# Side-chain requirements of a minibinder against tRNA 2-thiouridine synthesizing protein B

The starting design is a helical minibinder of 88 residues, modelled against tRNA 2-thiouridine synthesizing protein B from *Thiopseudomonas alkaliphila*.

Target sequence: MNQNLPATLHVVATSPYSQQELALCLMAYAATDQLLLVGDAVYGLVQLSGVLSQIAHAGQLYALEEDLQARNIHLPAGVKAINYVGFVELSIQAQRVCTW

Starting design: MKKYTDEELKSLIKKLIAKLTKLIKKIKENGVDASDEEYDEMLDALADAKEELKSADPGEYYAILIKLARFFRRVLFKFFNPKNLLNQ

The binder's N-terminal loop and helices 1 and 3 lie against the target helix running from Tyr84 to Ile92. Further along, binder helix 3 reaches the target's strands around Val11 and Thr99, and the binder's tail meets the target's C-terminus. All structures and binding effects described here are computed predictions, and none is an experimental measurement. Each variant is made from, and compared with, the best design so far, called the reference.

## 1. R70K and F77Y

Both mutations lie in binder helix 3. Arg70 forms a salt bridge with target Glu66 and rests on target Tyr84, while Phe77 packs against the target's Val11, Ala13, Val38 and Thr99. According to the prediction, the pair makes the binder no better or worse at holding the target, and it is set aside. Lys70 keeps the packing but loses the salt bridge. Tyr77 still touches target Thr99 and hydrogen-bonds to the backbone of target Val11 and Ala13, perhaps compensating for reduced nonpolar contact.

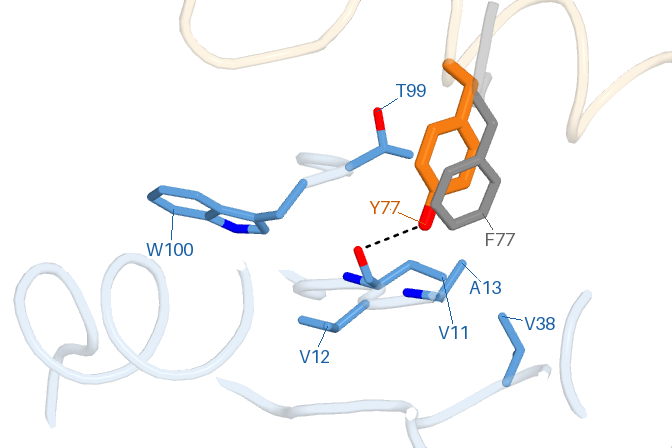
F77Y beside target Val11, Ala13, Val38 and Thr99, with the old side chain gray, the new one orange and target residues blue. Here and below, any dashes link polar atoms that lie close in one sampled model; a bond that most other predictions lack is treated as absent in the text.

## 2. L16W and R70Y

Binder Leu16, in helix 1, packs on target Val88, and binder Arg70 contacts target Glu66 and Tyr84. Under this variant, interaction with the target is predicted to be strongly disfavoured. Trp16 adds contact with target Ile92 and a hydrogen bond to target Ser91, while Tyr70 trades the salt bridge for a hydrogen bond. However, binder Phe72, Arg73 and Leu76 each lose some packing. The bulky indole may disturb the seating of helix 3, although the two mutations are not separated here.

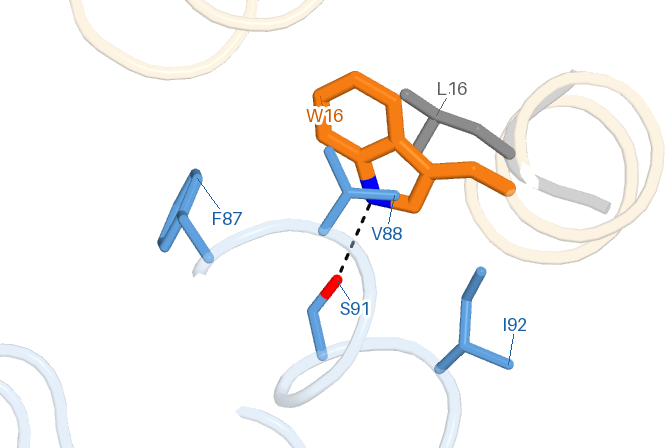
L16W near target Phe87, Val88, Ser91 and Ile92.

## 3. F77V

Binder Phe77, whose ring lies on the target's Val11, Ala13, Val38 and Thr99, becomes a small, branched residue. This mutation appears in the model to impair binding. Val77 makes no lasting contact, and the binder shifts: helix 1 gains contacts with target Tyr84 and Val85, while binder Lys2 loses its salt bridge to target Glu89. Valine is probably too short to anchor helix 3 on this patch.

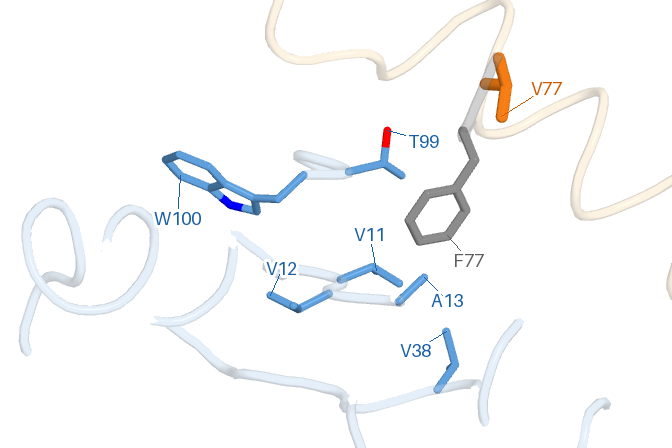
F77V near target Val11, Ala13, Val38 and Thr99.

## 4. L20I

Binder Leu20 sits in helix 1 without consistently touching the target. According to the prediction, L20I makes the binder better at holding the target, and this variant becomes the reference. Ile20 also stays out of the interface, while binder Leu76 moves its packing from target Thr99 to Phe87. The contacts do not explain the gain, though a change in how the binder's helices fit together is possible.

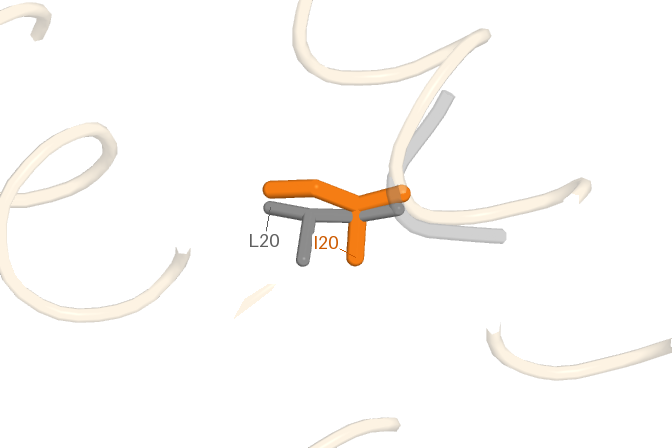
L20I, with no target residue close enough to be drawn.

## 5. S35T and D57K

Binder Ser35 and Asp57 are loop residues with no stable target contact. Under this variant, interaction with the target is expected to be essentially unaffected, so the reference stands. Neither new side chain engages the target, which probably explains why even a charge reversal is tolerated.

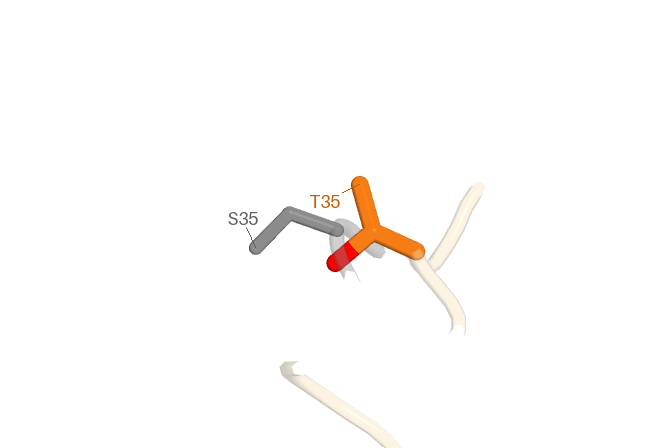
S35T, with no target residue near enough to show.

## 6. G59E and F77R

Both positions belong to binder helix 3, where Gly59 is clear of the target and Phe77 covers the patch around target Val11 and Val38. What is modelled here appears to impair binding severely. Glu59 makes no contact, and Arg77 retains only target Thr99. Binder Lys83 gains a salt bridge to target Glu21, but binder Arg70 loses its own. A charged group on a largely nonpolar patch is the likelier cause, although G59E may contribute.

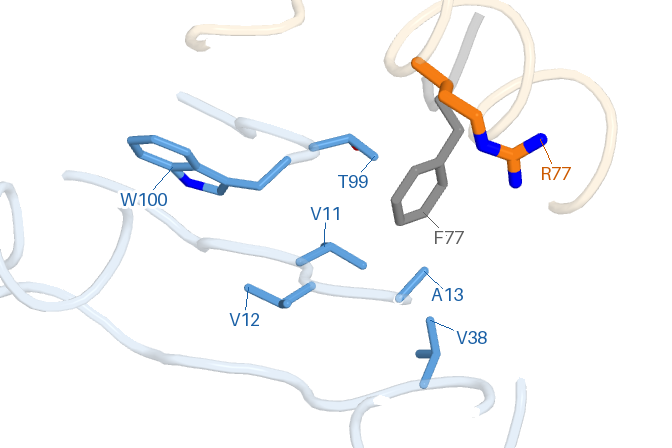
F77R near target Val11, Ala13, Val38 and Thr99.

## 7. M1S and D33G

In the reference, binder Met1 lies across the target's Glu65, Ala81, Ile82 and Asn83, whereas binder Asp33 is in a loop outside the interface. According to the prediction, these mutations leave the binder about as good at holding the target, and they are not retained. Neither new residue holds a contact, suggesting that the terminal methionine's packing contributes little.

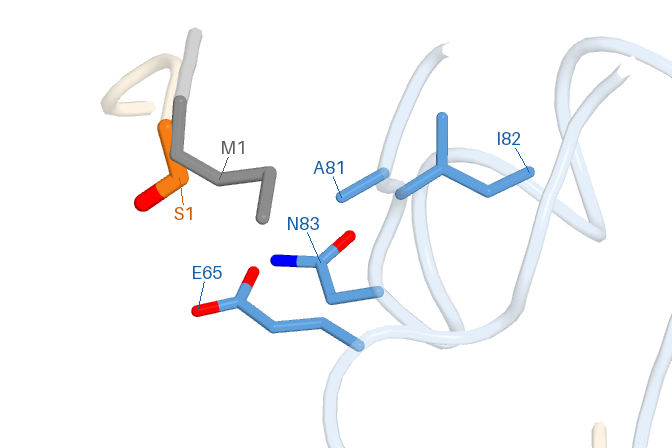
M1S near target Glu65, Ala81, Ile82 and Asn83.

## 8. L16V

Binder Leu16, which rests on target Val88, is shortened by one carbon. Under the L16V variant, interaction with the target is predicted to be disfavoured. Val16 still touches target Val88, and the only contact lost is between binder Met1 and target Glu65, so the contacts offer little explanation. Valine may fill the space less snugly, and it generally suits a helix less well than leucine.

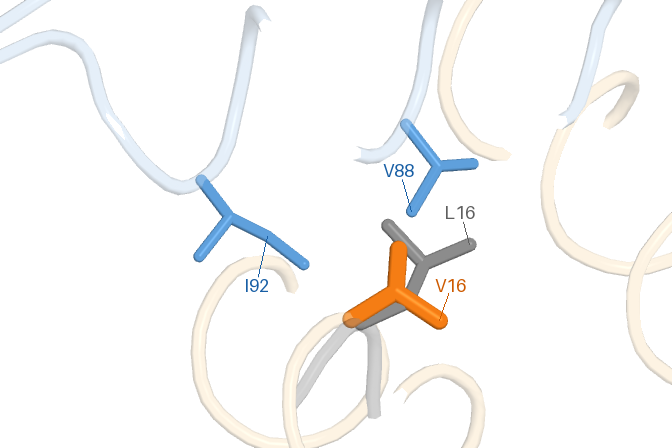
L16V beside target Val88 and Ile92.

## 9. N30K and F77R

Binder Asn30, in helix 1, has no regular target partner, while binder Phe77 packs on the target's Val11, Ala13, Val38 and Thr99. The modelled pair appears to impair binding. Lys30 makes no contact, and Arg77 again touches only target Thr99. Binder Arg70 loses its salt bridge, and binder Arg73 its packing on target Val38 and Tyr84. Since variant 6 shares F77R, arginine is the probable cause, though it is never tested alone.

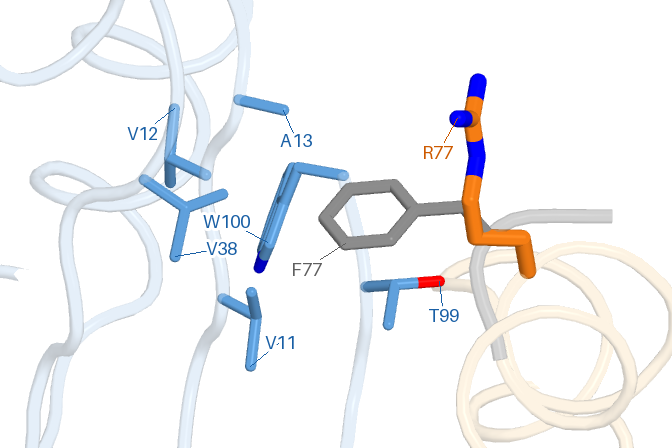
F77R beside target Val11, Ala13, Val38 and Thr99.

## 10. K19I

Binder Lys19, in helix 1, hydrogen-bonds to the backbone of target Ser91. According to the prediction, K19I makes the binder worse at holding the target. Ile19 cannot form that bond and packs on target Ile92 instead. Elsewhere contacts are both gained and lost, including the loss of a backbone-to-backbone bond between binder Phe80 and target Thr99. A flexible, polar side chain may suit this edge of the interface better, but no single contact accounts for the result.

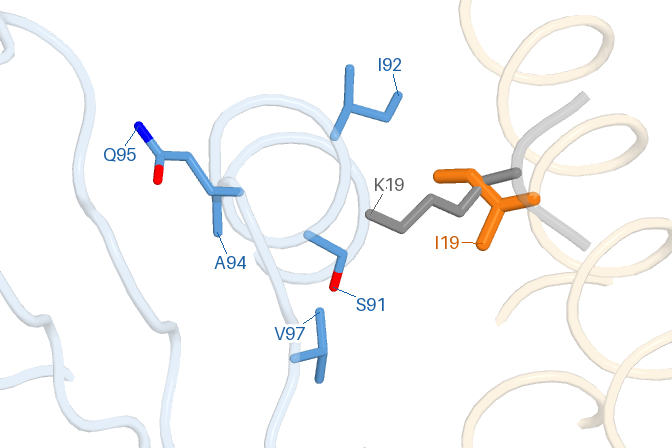
K19I near target Ser91, Ile92 and Ala94.

## 11. F80N

Binder Phe80, at the end of helix 3, hydrogen-bonds to target Thr99 through its backbone. Under the F80N variant, interaction with the target is expected to be largely unaffected, and the reference is kept. Asn80 preserves that bonding and adds a hydrogen bond to the backbone of target Val97. The main chain seems to matter more here than the ring.

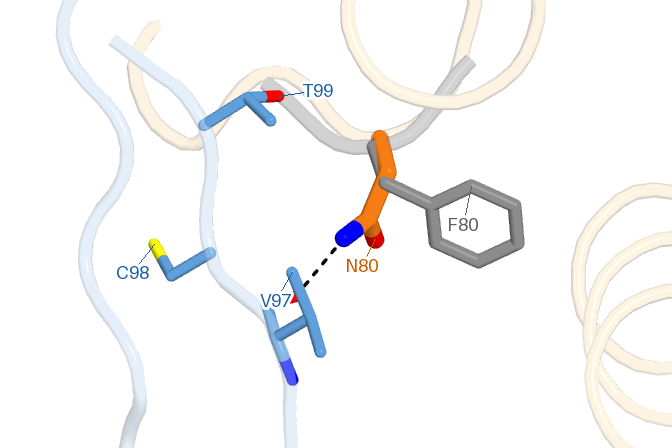
F80N beside target Val97, Cys98 and Thr99.

## 12. I66T and P82K

Binder Ile66, in helix 3, packs on target Tyr84, and binder Pro82, in helix 4, on target Trp100. In the model, this pair appears to enhance binding, and the variant becomes the reference. Both new residues keep those contacts. Lys82 also forms a backbone-to-backbone hydrogen bond with target Thr99, as binder Phe80 gives one up. Binder Tyr62 gains a hydrogen bond to target Asn83, while binder Lys19 loses its bond to target Ser91. Replacing proline provides a backbone NH, which may improve pairing with the target's strand, but neither mutation can be credited alone.

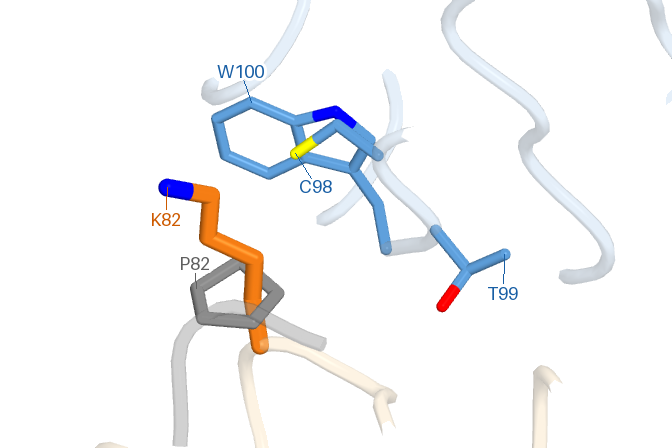
P82K beside target Cys98, Thr99 and Trp100.

## 13. T5S

Binder Thr5 lies in the N-terminal loop and has no persistent target contact. According to the prediction, T5S makes the binder no better or worse at holding the target, and it is dropped. Ser5 likewise makes no contact, as might be expected of so conservative a change. Binder Leu76 loses its backbone hydrogen bond to target Thr99 without evident cost.

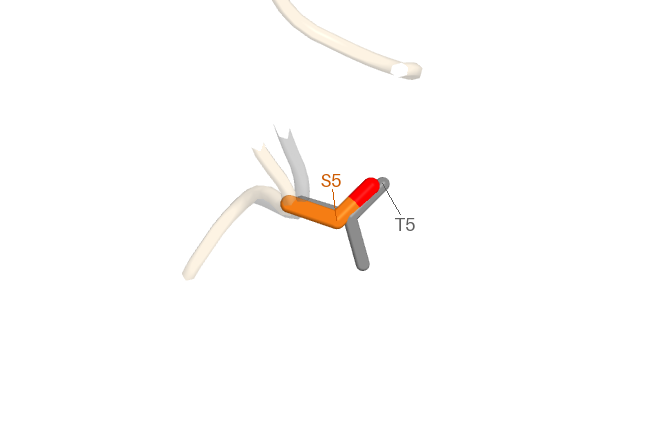
T5S, with no target residue within drawing range.

## 14. L16A

Binder Leu16, the partner of target Val88, is cut back to a methyl group. Under the L16A variant, interaction with the target is predicted to be disfavoured. Ala16 only grazes target Val88 and Ile92. Alanine favours helices, so this result and L16V together point to lost nonpolar bulk as the likely problem.

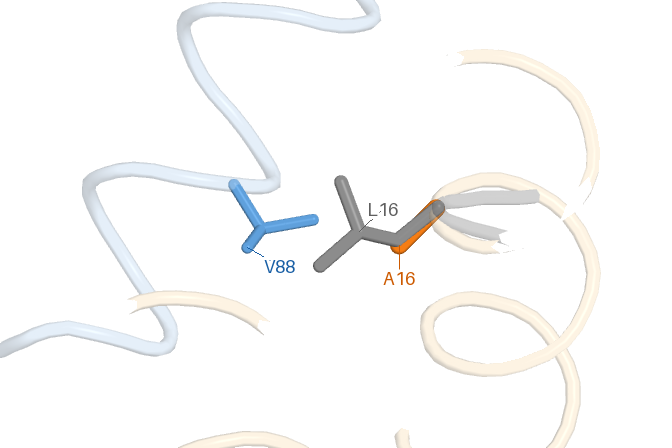
L16A beside target Val88.

## 15. N81T

Binder Asn81, in the loop after helix 3, packs on target Trp100 and hydrogen-bonds through its backbone to target Thr99. The modelled mutation appears to leave binding much as it was, and the reference is unchanged. Thr81 keeps the packing but not the bond, which may be dispensable because neighbouring binder residues also engage target Thr99.

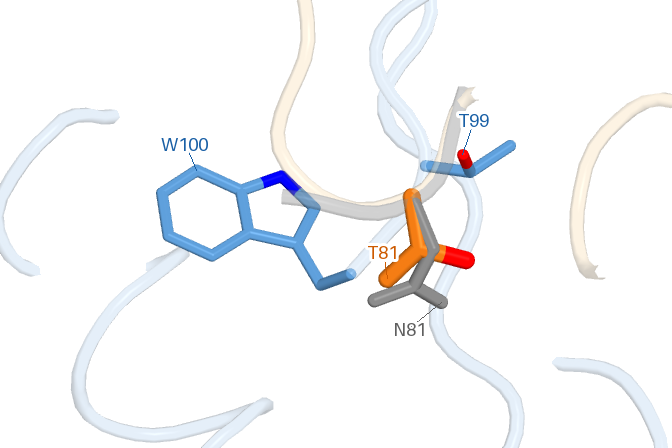
N81T beside target Thr99 and Trp100.

## 16. L65W

Binder Leu65, in helix 3, sits against target Val85 and Val88. According to the prediction, L65W makes the binder worse at holding the target. Trp65 leaves target Val88, packs on target Glu66, Tyr84 and Val85, and hydrogen-bonds to the glutamate. The whole binder moves, altering the contacts of helix 1. The indole is probably too large for leucine's place, and its new contacts seem not to repay the displacement.

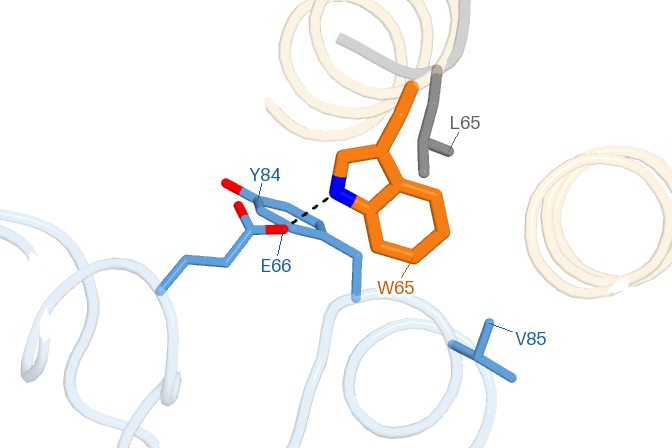
L65W near target Glu66, Tyr84 and Val85, with the old binder laid onto the new pose.

## 17. R70I

Binder Arg70 pairs with target Glu66 and lies against target Tyr84. Under the R70I variant, interaction with the target is expected to be about the same, so arginine stays. Ile70 keeps the packing without the salt bridge, which therefore seems to add little. This agrees with variant 1 and casts more suspicion on L16W in variant 2, although tyrosine at position 70 is not tested alone.

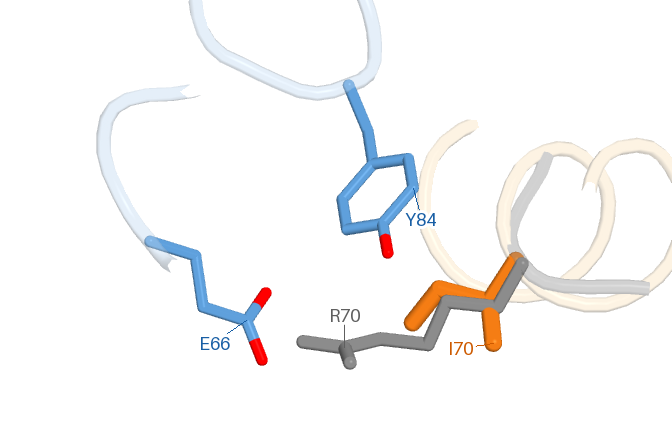
R70I beside target Glu66 and Tyr84.

## 18. F72Q

Binder Phe72, in helix 3, packs on target Phe87 and Ser91. What is modelled is a polar replacement, and it appears to impair binding. Gln72 still touches target Phe87 and hydrogen-bonds to target Ser91. Binder Lys19 regains its bond to that serine's backbone, while binder Leu12 loses contact with target Val88. The added polar bonds probably cannot replace the ring's broad nonpolar surface.

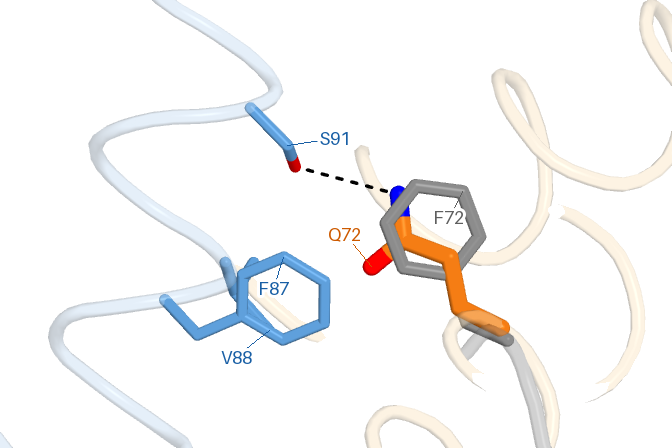
F72Q near target Phe87, Val88 and Ser91.

## The resulting design

The best design is variant 12, which carries L20I, I66T and P82K. It is predicted to bind far better than the starting design, and its interface is modelled with confidence.

Final design: MKKYTDEELKSLIKKLIAKITKLIKKIKENGVDASDEEYDEMLDALADAKEELKSADPGEYYAILTKLARFFRRVLFKFFNKKNLLNQ

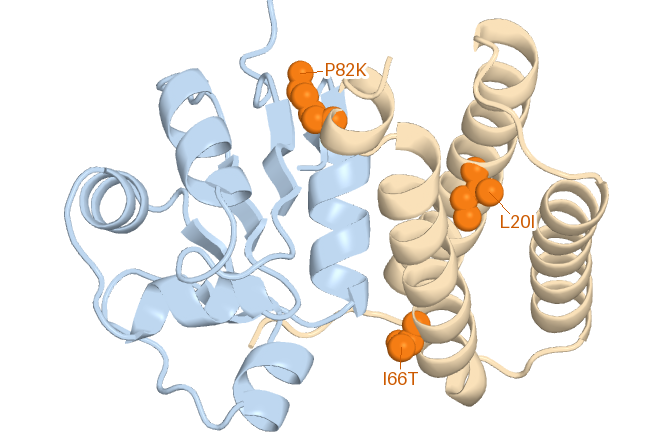
The final complex, with the target pale blue, the binder pale orange and the side chains that differ from the start shown as orange spheres.

## What the target asks of a binder

The predictions favour well-fitted nonpolar side chains at two sites. On the target helix bearing Val85, Phe87 and Val88, they favour leucine at binder positions 16 and 65 and phenylalanine at 72. On the patch formed by target Val11, Ala13, Val38 and Thr99, they favour an aromatic ring at binder position 77, either phenylalanine or possibly tyrosine. Binder Arg73 lies between these sites and pairs with target Asp67, but its importance is untested.

Beside target Thr99 and Trp100, binder positions 80 to 82 offer backbone hydrogen bonds and accept polar side chains. Lys82 is favoured in combination with Thr66, as is isoleucine over leucine at binder position 20, outside the interface. Binder Met1 and the salt bridge from binder Arg70 appear dispensable.

The predictions argue against shrinking binder residues 16 or 77, placing tryptophan at 65 or probably 16, putting glutamine at 72 or arginine at 77, and replacing Lys19 with isoleucine. In these models, an extra hydrogen bond seldom makes up for a poorer nonpolar fit.